How can a small protein grip a surface where greasy methionine, phenylalanine and isoleucine side chains lie among glutamates and asparagines? Covering the first group frees water, but burying the second costs hydrogen bonds unless new partners are supplied. That is the problem a site on chemotaxis protein CheX, from a Halanaerobiaceae bacterium, poses to our 65-residue minibinder, made of a short strand, a loop and two helices.

Target sequence: MKATYINPIYIAAREVFQNMFSIELEREDLRVDEKIVPNHVINVSIGITGDLKGTIVFSFPEEMVFNLVEEMAGMEFKEFDTFMASAIGELANIITGNAMSNLSESGYSCNIVPPQITVGLNKSFSTASKQILIIPIQAGNKNFDLYISIKE

Starting binder: MNYEAFELSEESFRILARFILRKIRKALREFRRTKDPEARRRIIRRLRSLLKFFRELVERYERSQ

Here is the predicted structure of the unmutated complex.
């Protein structure tokens, strides 16, 4: 796992939150693990293919997802449903697309596989990589995590 | 509960597109009232990012059809 593609991914998330929501991200200390066992309820898994291969998982608290989707939609939601999943999945697509664009500037050409959204705790995600980088991120008064399992 | 490999729905596309366009319009209004050259450059950078996000959203929706 190299800093050369970790930083562009974090920067991509920062740009999206800043430009779309006026939320300034702060990165907490990085962690490493051998498996992805997310700490939050709403998990968006996006596959990466091409010069880099693997998975990025966004792990969001439920309240955070409601806040983001409600701001985008201009209306309130009572329950997490297929529309909410579609909206948060597309937000993750926007972030990851921005990350791939940043990586393209560094010479990596990659594609995104459509997201899979899992709701609930105590789920693990299968990865091909033995090493998972965890980026805990402060987003205003809420936190979410990025799990990065990608390699050349 | 699992939501397998999602295709971007037309309804989600419309809402996200409208949201990004609102942000672009807001940034243009701020640009028109901003005189400081450094602040104007920051607004232009934000507009470039928002336009890129919008283009990528449209391209993903087109591919899902």
């Amino acid at each position: 796992m190299k800093a050369t593609y970790i930083n562009p991914i974090y920067i991509a998330a920062r740009e999206v939150f800043q430009n779309m929501f006026s939320i300034e991200l702060e990165r907490e200390d990085l962690r490493v693990d051998e498996k992805i066992v997310p700490n939050h309820v709403i998990n968006v898994s996006i596959g990466i293919t091409g010069d880099l291969k693997g998975t990025i998982v966004f792990s969001f608290p439920e309240e955070m997802v409601f806040n983001l989707v409600e701001e985008m939609a201009g209306m309130e939601f009572k329950e997490f449903d297929t529309f909410m999943a579609s909206a948060i999945g597309e937000l993750a697509n926007i972030i990851t697309g921005n990350a791939m664009s940043n990586l393209s500037e560094s010479g990596y050409s990659c594609n995104i596989v459509p997201p899979q959204i899992t709701v609930g705790l105590n789920k693990s995600f299968s990865t091909a990589s033995k090493q998972i980088l965890i980026i805990p991120i402060q987003a205003g008064n809420k936190n979410f995590d990025l799990y990065i399992s990608i390699k050349e | 509960m699992n939501y397998e490999a999602f295709e971007l729905s037309e309804e989600s596309f419309r809402i996200l597109a409208r949201f990004i366009l609102r942000k672009i319009r807001k940034a243009l209004r701020e640009f028109r009232r901003t005189k400081d050259p450094e602040a104007r450059r920051r607004i232009i950078r934000r507009l470039r990012s928002l336009l890129k996000f919008f283009r990528e959203l449209v391209e993903r929706y087109e591919r899902s059809q």

Every structure here, and every gain, loss or tie, is computed rather than measured. Each variant is made from, and compared with, the parent: the best binder so far.

## Variant 1

Problem: Any binding benefit from F19A, in the first helix?

Solution: None; it is a large predicted liability. Binder Phe19 lies against target Met20, Phe21, Glu71 and Met72, whereas alanine reaches only target Ala73. A methyl group is probably too small to cover this mostly nonpolar patch.

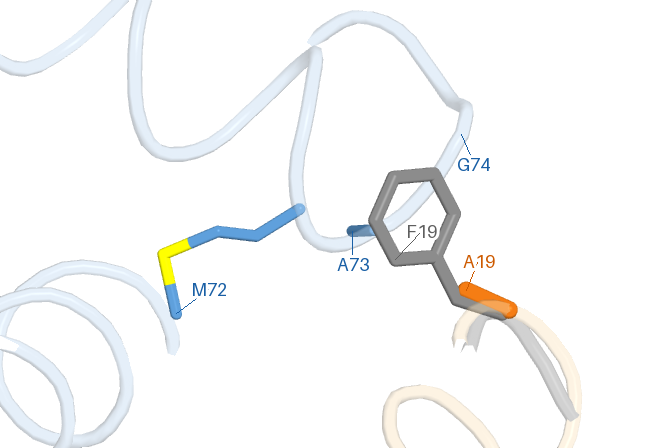
F19A near target Met72 and Ala73, with the old binder laid onto the new pose (old side chain gray, new orange, target blue). Each close-up shows one of several predicted models, with close polar atoms joined by dashes; some don't hold up in repeat predictions, and the text doesn't count them.

## Variant 2

Problem: Does A5M, in the loop, hurt binding?

Solution: No, predicted binding is essentially unchanged. Binder Ala5 only grazes the target; methionine reaches target Ser86, Gly89, Pro115 and Ile117. But binder Phe6 loses Ser86 and Ile117, suggesting that the neighbours simply trade contacts.

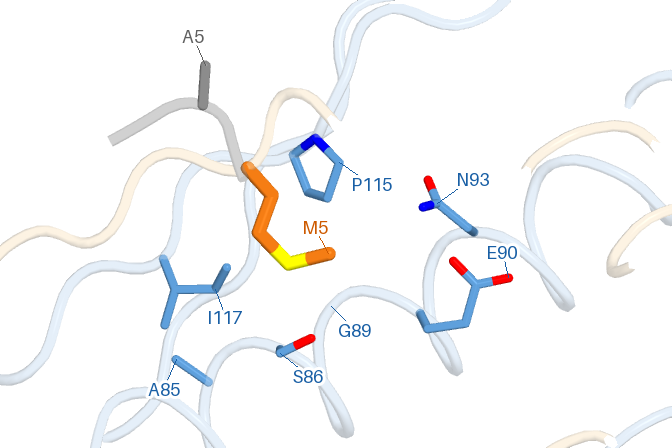
A5M among target Ser86, Gly89, Pro115 and Ile117.

## Variant 3

Problem: How does M1V, in the strand, alter the interaction?

Solution: It leaves the modelled interaction about the same. Either residue hydrogen-bonds to target Val119 backbone to backbone, which requires no particular side chain.

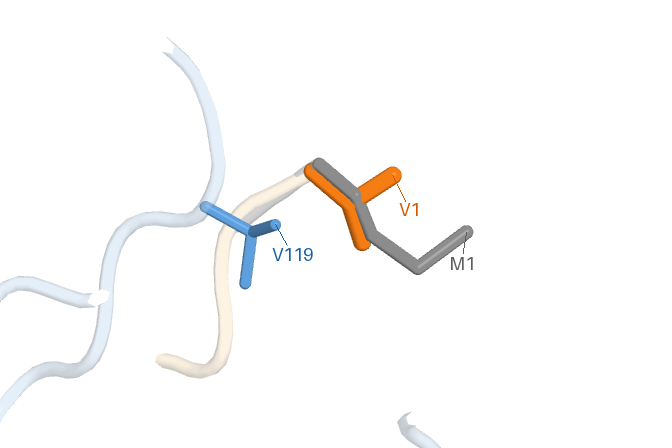
M1V beside target Val119.

## Variant 4

Problem: Any benefit from R22K, in the first helix?

Solution: No predicted benefit, no harm. Binder Arg22 merely brushes target Glu71 and Met72, so little is lost when lysine makes no lasting contact.

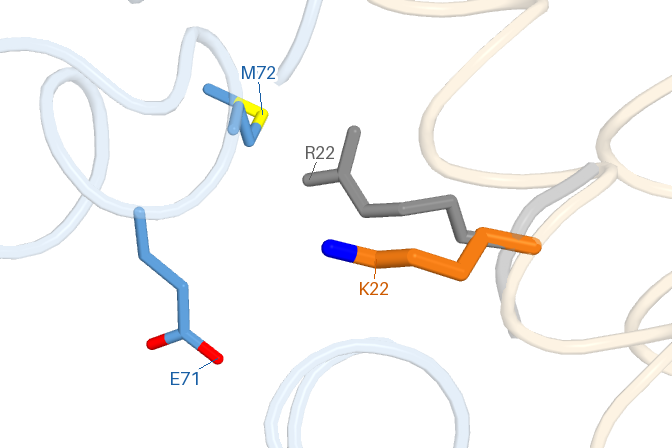
R22K near target Glu71 and Met72.

## Variant 5

Problem: Does E11R, in the first helix, hurt binding?

Solution: No, computed binding hardly moves. Both side chains rest against target Phe83, presumably through their methylene groups, whatever the charge at the tip.

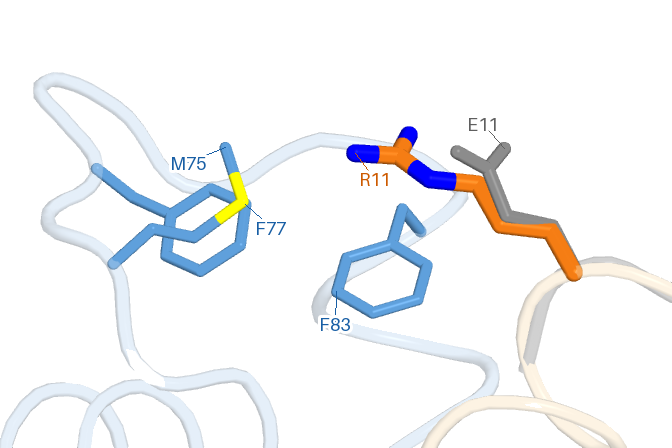
E11R with target Met75, Phe77 and Phe83.

## Variant 6

Problem: How does N2D+F19Y+R60M, spanning the strand and both helices, alter the interaction?

Solution: The predicted interaction is about as strong. Binder Tyr19 keeps the ring's contacts and adds hydrogen bonds to target Glu71 and the Met20 backbone. Binder Asp2 gains a salt bridge to target Lys123, while position 60 loses one to target Glu90. Gains and losses may cancel.

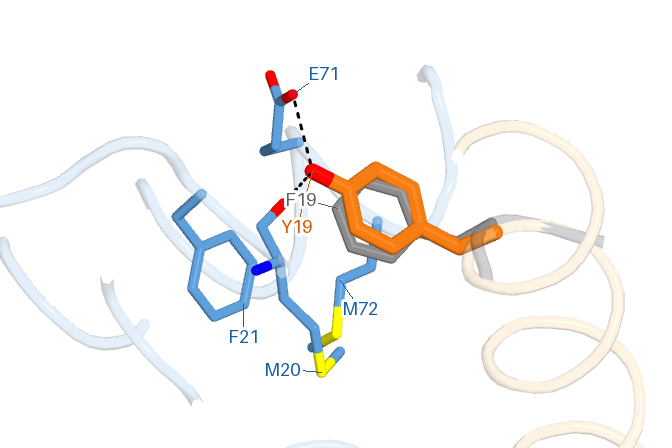
F19Y among target Met20, Phe21, Glu71 and Met72.

## Variant 7

Problem: Is anything gained from A5L, in the loop?

Solution: Neither gain nor harm is predicted. Leucine meets target Ser86, Pro115 and Ile117, and binder Phe6 again gives up Ser86 and Ile117, much as with methionine.

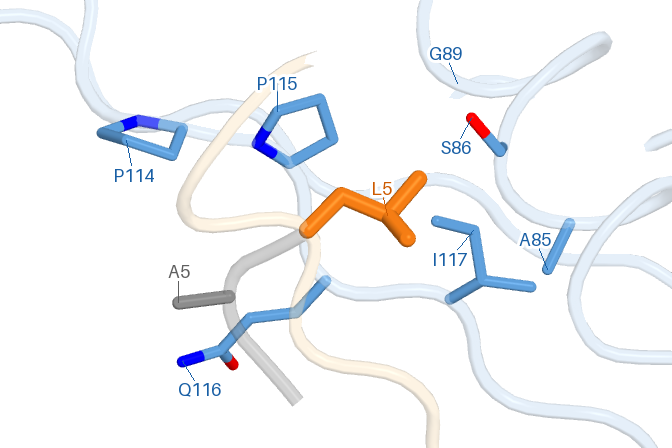
A5L near target Ser86, Pro115 and Ile117.

## Variant 8

Problem: Does M1L, in the strand, hurt binding?

Solution: No, expected binding is essentially unchanged. Like valine, leucine preserves the backbone hydrogen bond to target Val119.

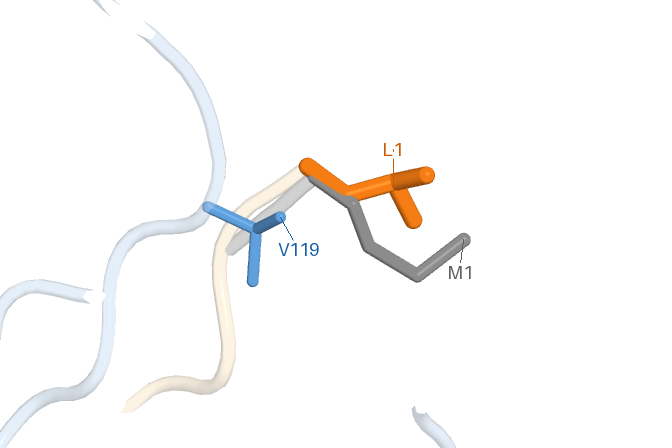
M1L beside target Val119.

## Variant 9

Problem: What does M1R+Y3H+K52R do to the interaction?

Solution: Its modelled strength barely changes. The binder's strand loses its backbone bonds to target Ile117 and Val119, along with Tyr3's broad contact around target Phe80 and Ala85. In the second helix, binder Arg52 keeps a hydrogen bond to target Asn98 and adds a salt bridge to Glu15, which may compensate.

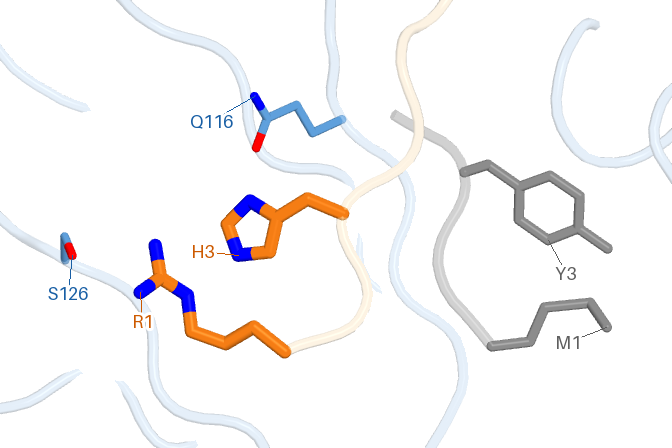
Y3H and M1R with target Gln116 and Ser126, the old binder laid onto the new pose.

## Variant 10

Problem: Any binding benefit from E56I, in the second helix?

Solution: Yes, a predicted benefit, and this variant becomes the parent. Binder Glu56 touches target Gly97; isoleucine covers both Gly97 and Asn98. Glycine leaves the target helix exposed, and a branched hydrocarbon probably settles there more readily than a carboxylate that must shed water.

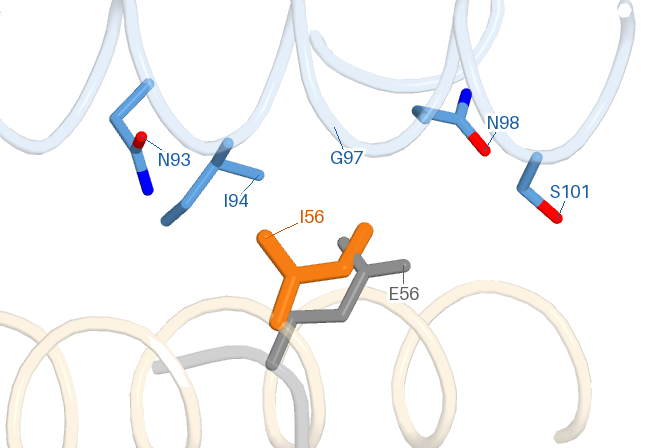
E56I with target Ile94, Gly97 and Asn98.

## Variant 11

Problem: Does L8N+F19M+I20P, in the loop and first helix, hurt binding?

Solution: Yes, predicted binding suffers greatly, and no reliable bound arrangement emerges. In the parent, Leu8 touches target Glu90 and Pro115, while Phe19 and Ile20 both meet target Met20. Proline lacks the amide hydrogen a helix needs, making it a suspect, though no edit is isolated.

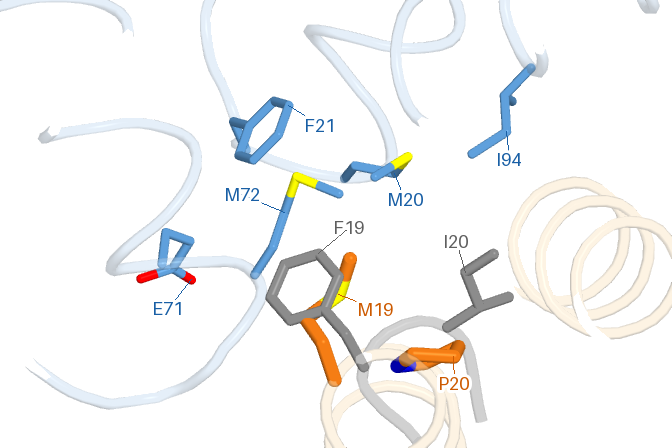
F19M and I20P with target Met20, Phe21 and Met72.

## Variant 12

Problem: How does A5M+F6N+R46K, in the loop and second helix, alter the interaction?

Solution: The predicted interaction is enhanced, and all three edits join E56I in the parent. Binder Met5 extends alanine's contact with target Pro115 to Ala85 and Ser86, and bonds to the Pro115 backbone. Binder position 6 still only skims target Pro114, and position 46 still meets target Asn19. A5M alone is neutral in the starting binder, so we cannot credit one edit.

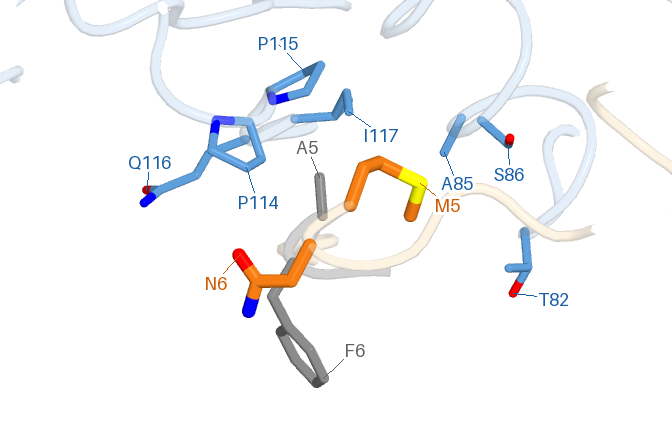
A5M and F6N near target Ala85, Ser86, Pro114 and Pro115.

## Variant 13

Problem: Any benefit from Y3H+L16G+F53M, across the strand and both helices?

Solution: None; the predicted loss is large, and the binder cannot be placed with confidence. In the parent, Leu16 contacts target Met72, Ala87 and Glu90, and Phe53 spans target Glu15, Val16, Met20, Ile94 and Asn98. Since variant 9 tolerates Y3H, the helix edits are likelier causes: glycine removes packing and loosens helices, and methionine lacks a flat ring.

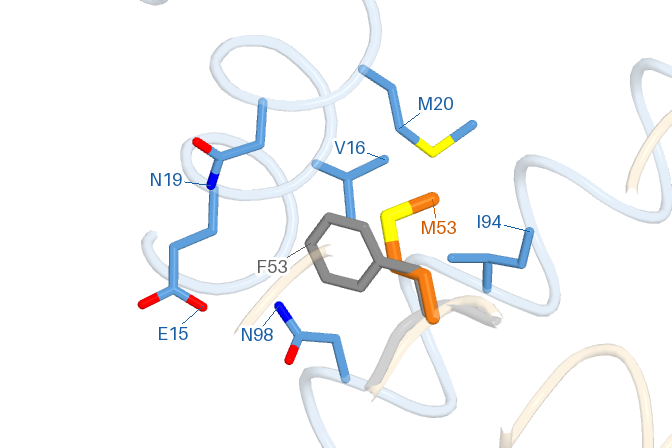
F53M near target Val16, Met20 and Ile94, the variant laid onto the parent's pose.

## Variant 14

Problem: Does Y3V+F19M+R60N hurt binding?

Solution: Yes, computed binding falls sharply. Binder Val3 keeps the backbone bond to target Ile117, but its packing shrinks to Ala85. Binder Asn60 loses the salt bridge to target Glu90. Binder Met19 retains all the ring's partners, though perhaps with a poorer fit. The blame cannot be apportioned.

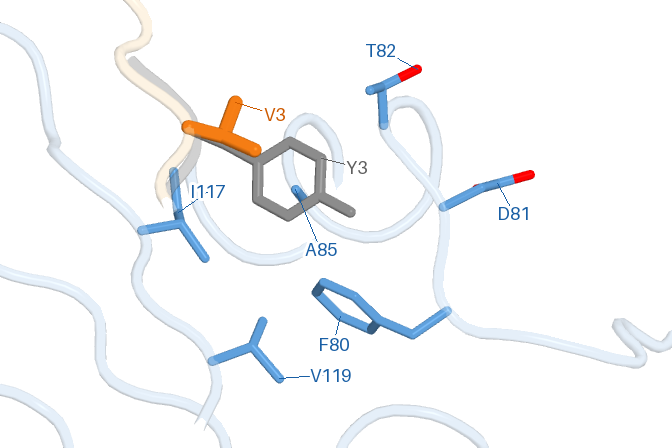
Y3V with target Phe80, Ala85, Ile117 and Val119.

## Variant 15

Problem: How does F19L+L50A+R60F, in the two helices, change the interaction?

Solution: The modelled interaction is greatly diminished. Binder Leu19 keeps target Met20 and Met72 but misses Phe21 and Glu71. Binder Ala50 scarcely reaches target Asn19, and binder Phe60 exchanges the salt bridge with target Glu90 for contact with Ile112. These losses may add up.

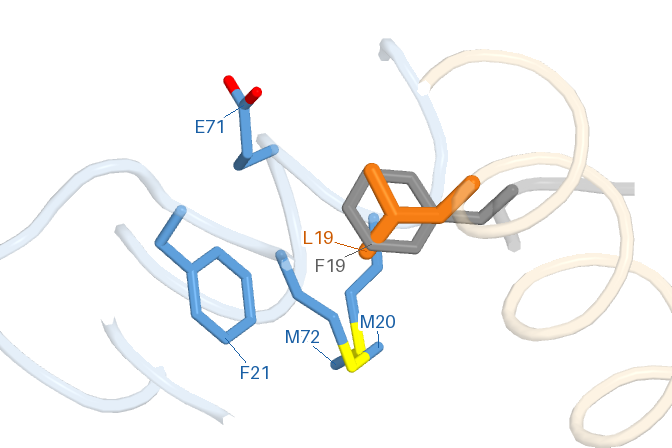
F19L with target Met20, Phe21, Glu71 and Met72.

## Variant 16

Problem: Does F19T+I56A+R63A bring any benefit?

Solution: None; it is a severe predicted liability. Binder Thr19 hydrogen-bonds to the backbone of target Met72 and Ala73 but abandons Met20, Phe21 and Glu71. Binder Ala56 loses target Gly97 and Asn98. Position 63, late in the second helix, has no stable contact either way, so lost packing at the other two probably matters most.

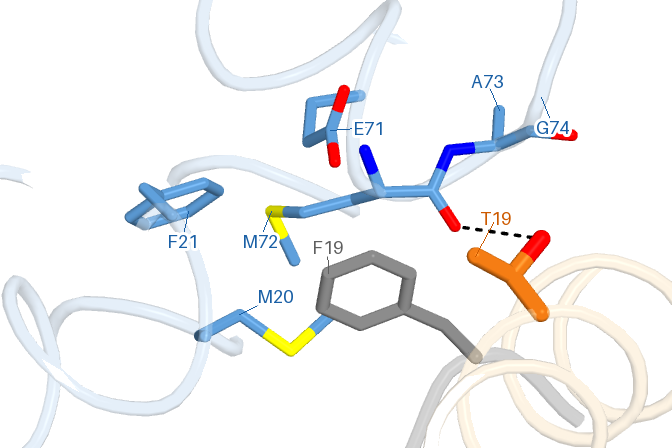
F19T near target Met20, Met72 and Ala73.

## Variant 17

Problem: Does L8F+L16N+L57Y, in the loop and both helices, hurt binding?

Solution: Yes, predicted binding is much weaker. Binder Phe8 still meets target Glu90, and binder Tyr57 gains a hydrogen bond to it. However, binder Asn16 loses leucine's packing, and binder Phe53 and Ile56 lose target Ile94 as the tyrosine reaches it. A polar group in leucine's place, or crowding, could be responsible.

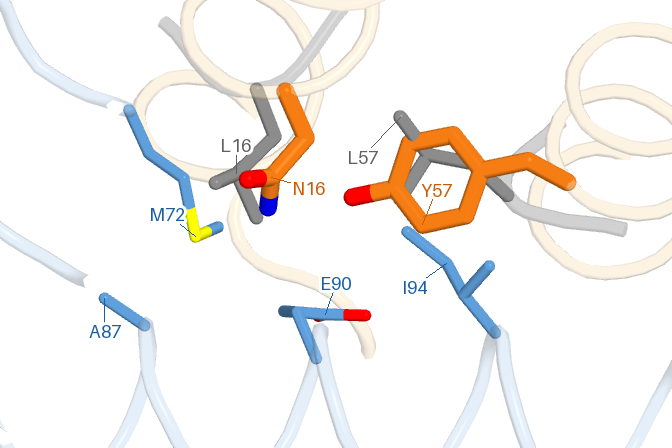
L16N and L57Y with target Met72, Ala87, Glu90 and Ile94.

## Variant 18

Problem: How does N2L+E4R+R60K, in the strand and second helix, alter the interaction?

Solution: The predicted interaction is diminished. Binder Leu2 cannot make asparagine's hydrogen bond to target Thr118, and position 4 remains peripheral. Binder Lys60, though still positive, keeps target Asn93 but loses the Glu90 salt bridge. Either polar loss may contribute.

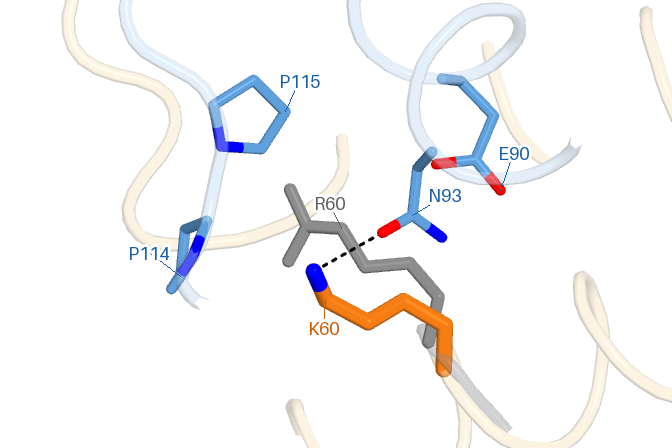
R60K near target Glu90 and Asn93.

## What this target wants

The best design is variant 12, carrying A5M+F6N+R46K+E56I. It has a confidently modelled interface and is predicted to bind far better than the start.

Final binder: MNYEMNELSEESFRILARFILRKIRKALREFRRTKDPEARRRIIRKLRSLLKFFRILVERYERSQ

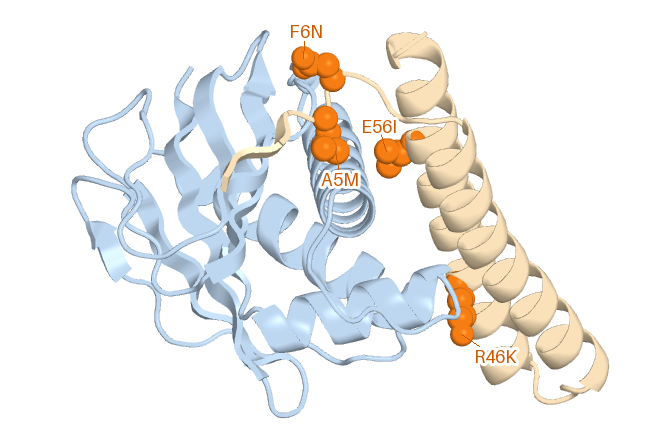
The final complex, with the target pale blue, the binder pale orange and side chains that differ from the start as orange spheres.

The predictions favor an aromatic ring at binder position 19, against target Met20, Phe21, Glu71 and Met72. Phenylalanine and tyrosine both serve; every nonaromatic replacement accompanies a large loss, although only alanine is tested alone. They also favor isoleucine over glutamate at binder position 56, above target Gly97 and Asn98.

Combined edits suggest, less firmly, keeping the binder's bulky nonpolar Leu16 and Phe53, and adopting Met5, Asn6 and Lys46 as a set. Binder Arg60 is the only residue tried there that pairs with target Glu90, though one combination tolerates its loss. Binder positions 1, 11 and 22 accept the edits tried. Above all, the predictions favor leaving the helices' nonpolar face intact: avoid shrinking its side chains, swapping them for small polar ones, or introducing glycine or proline.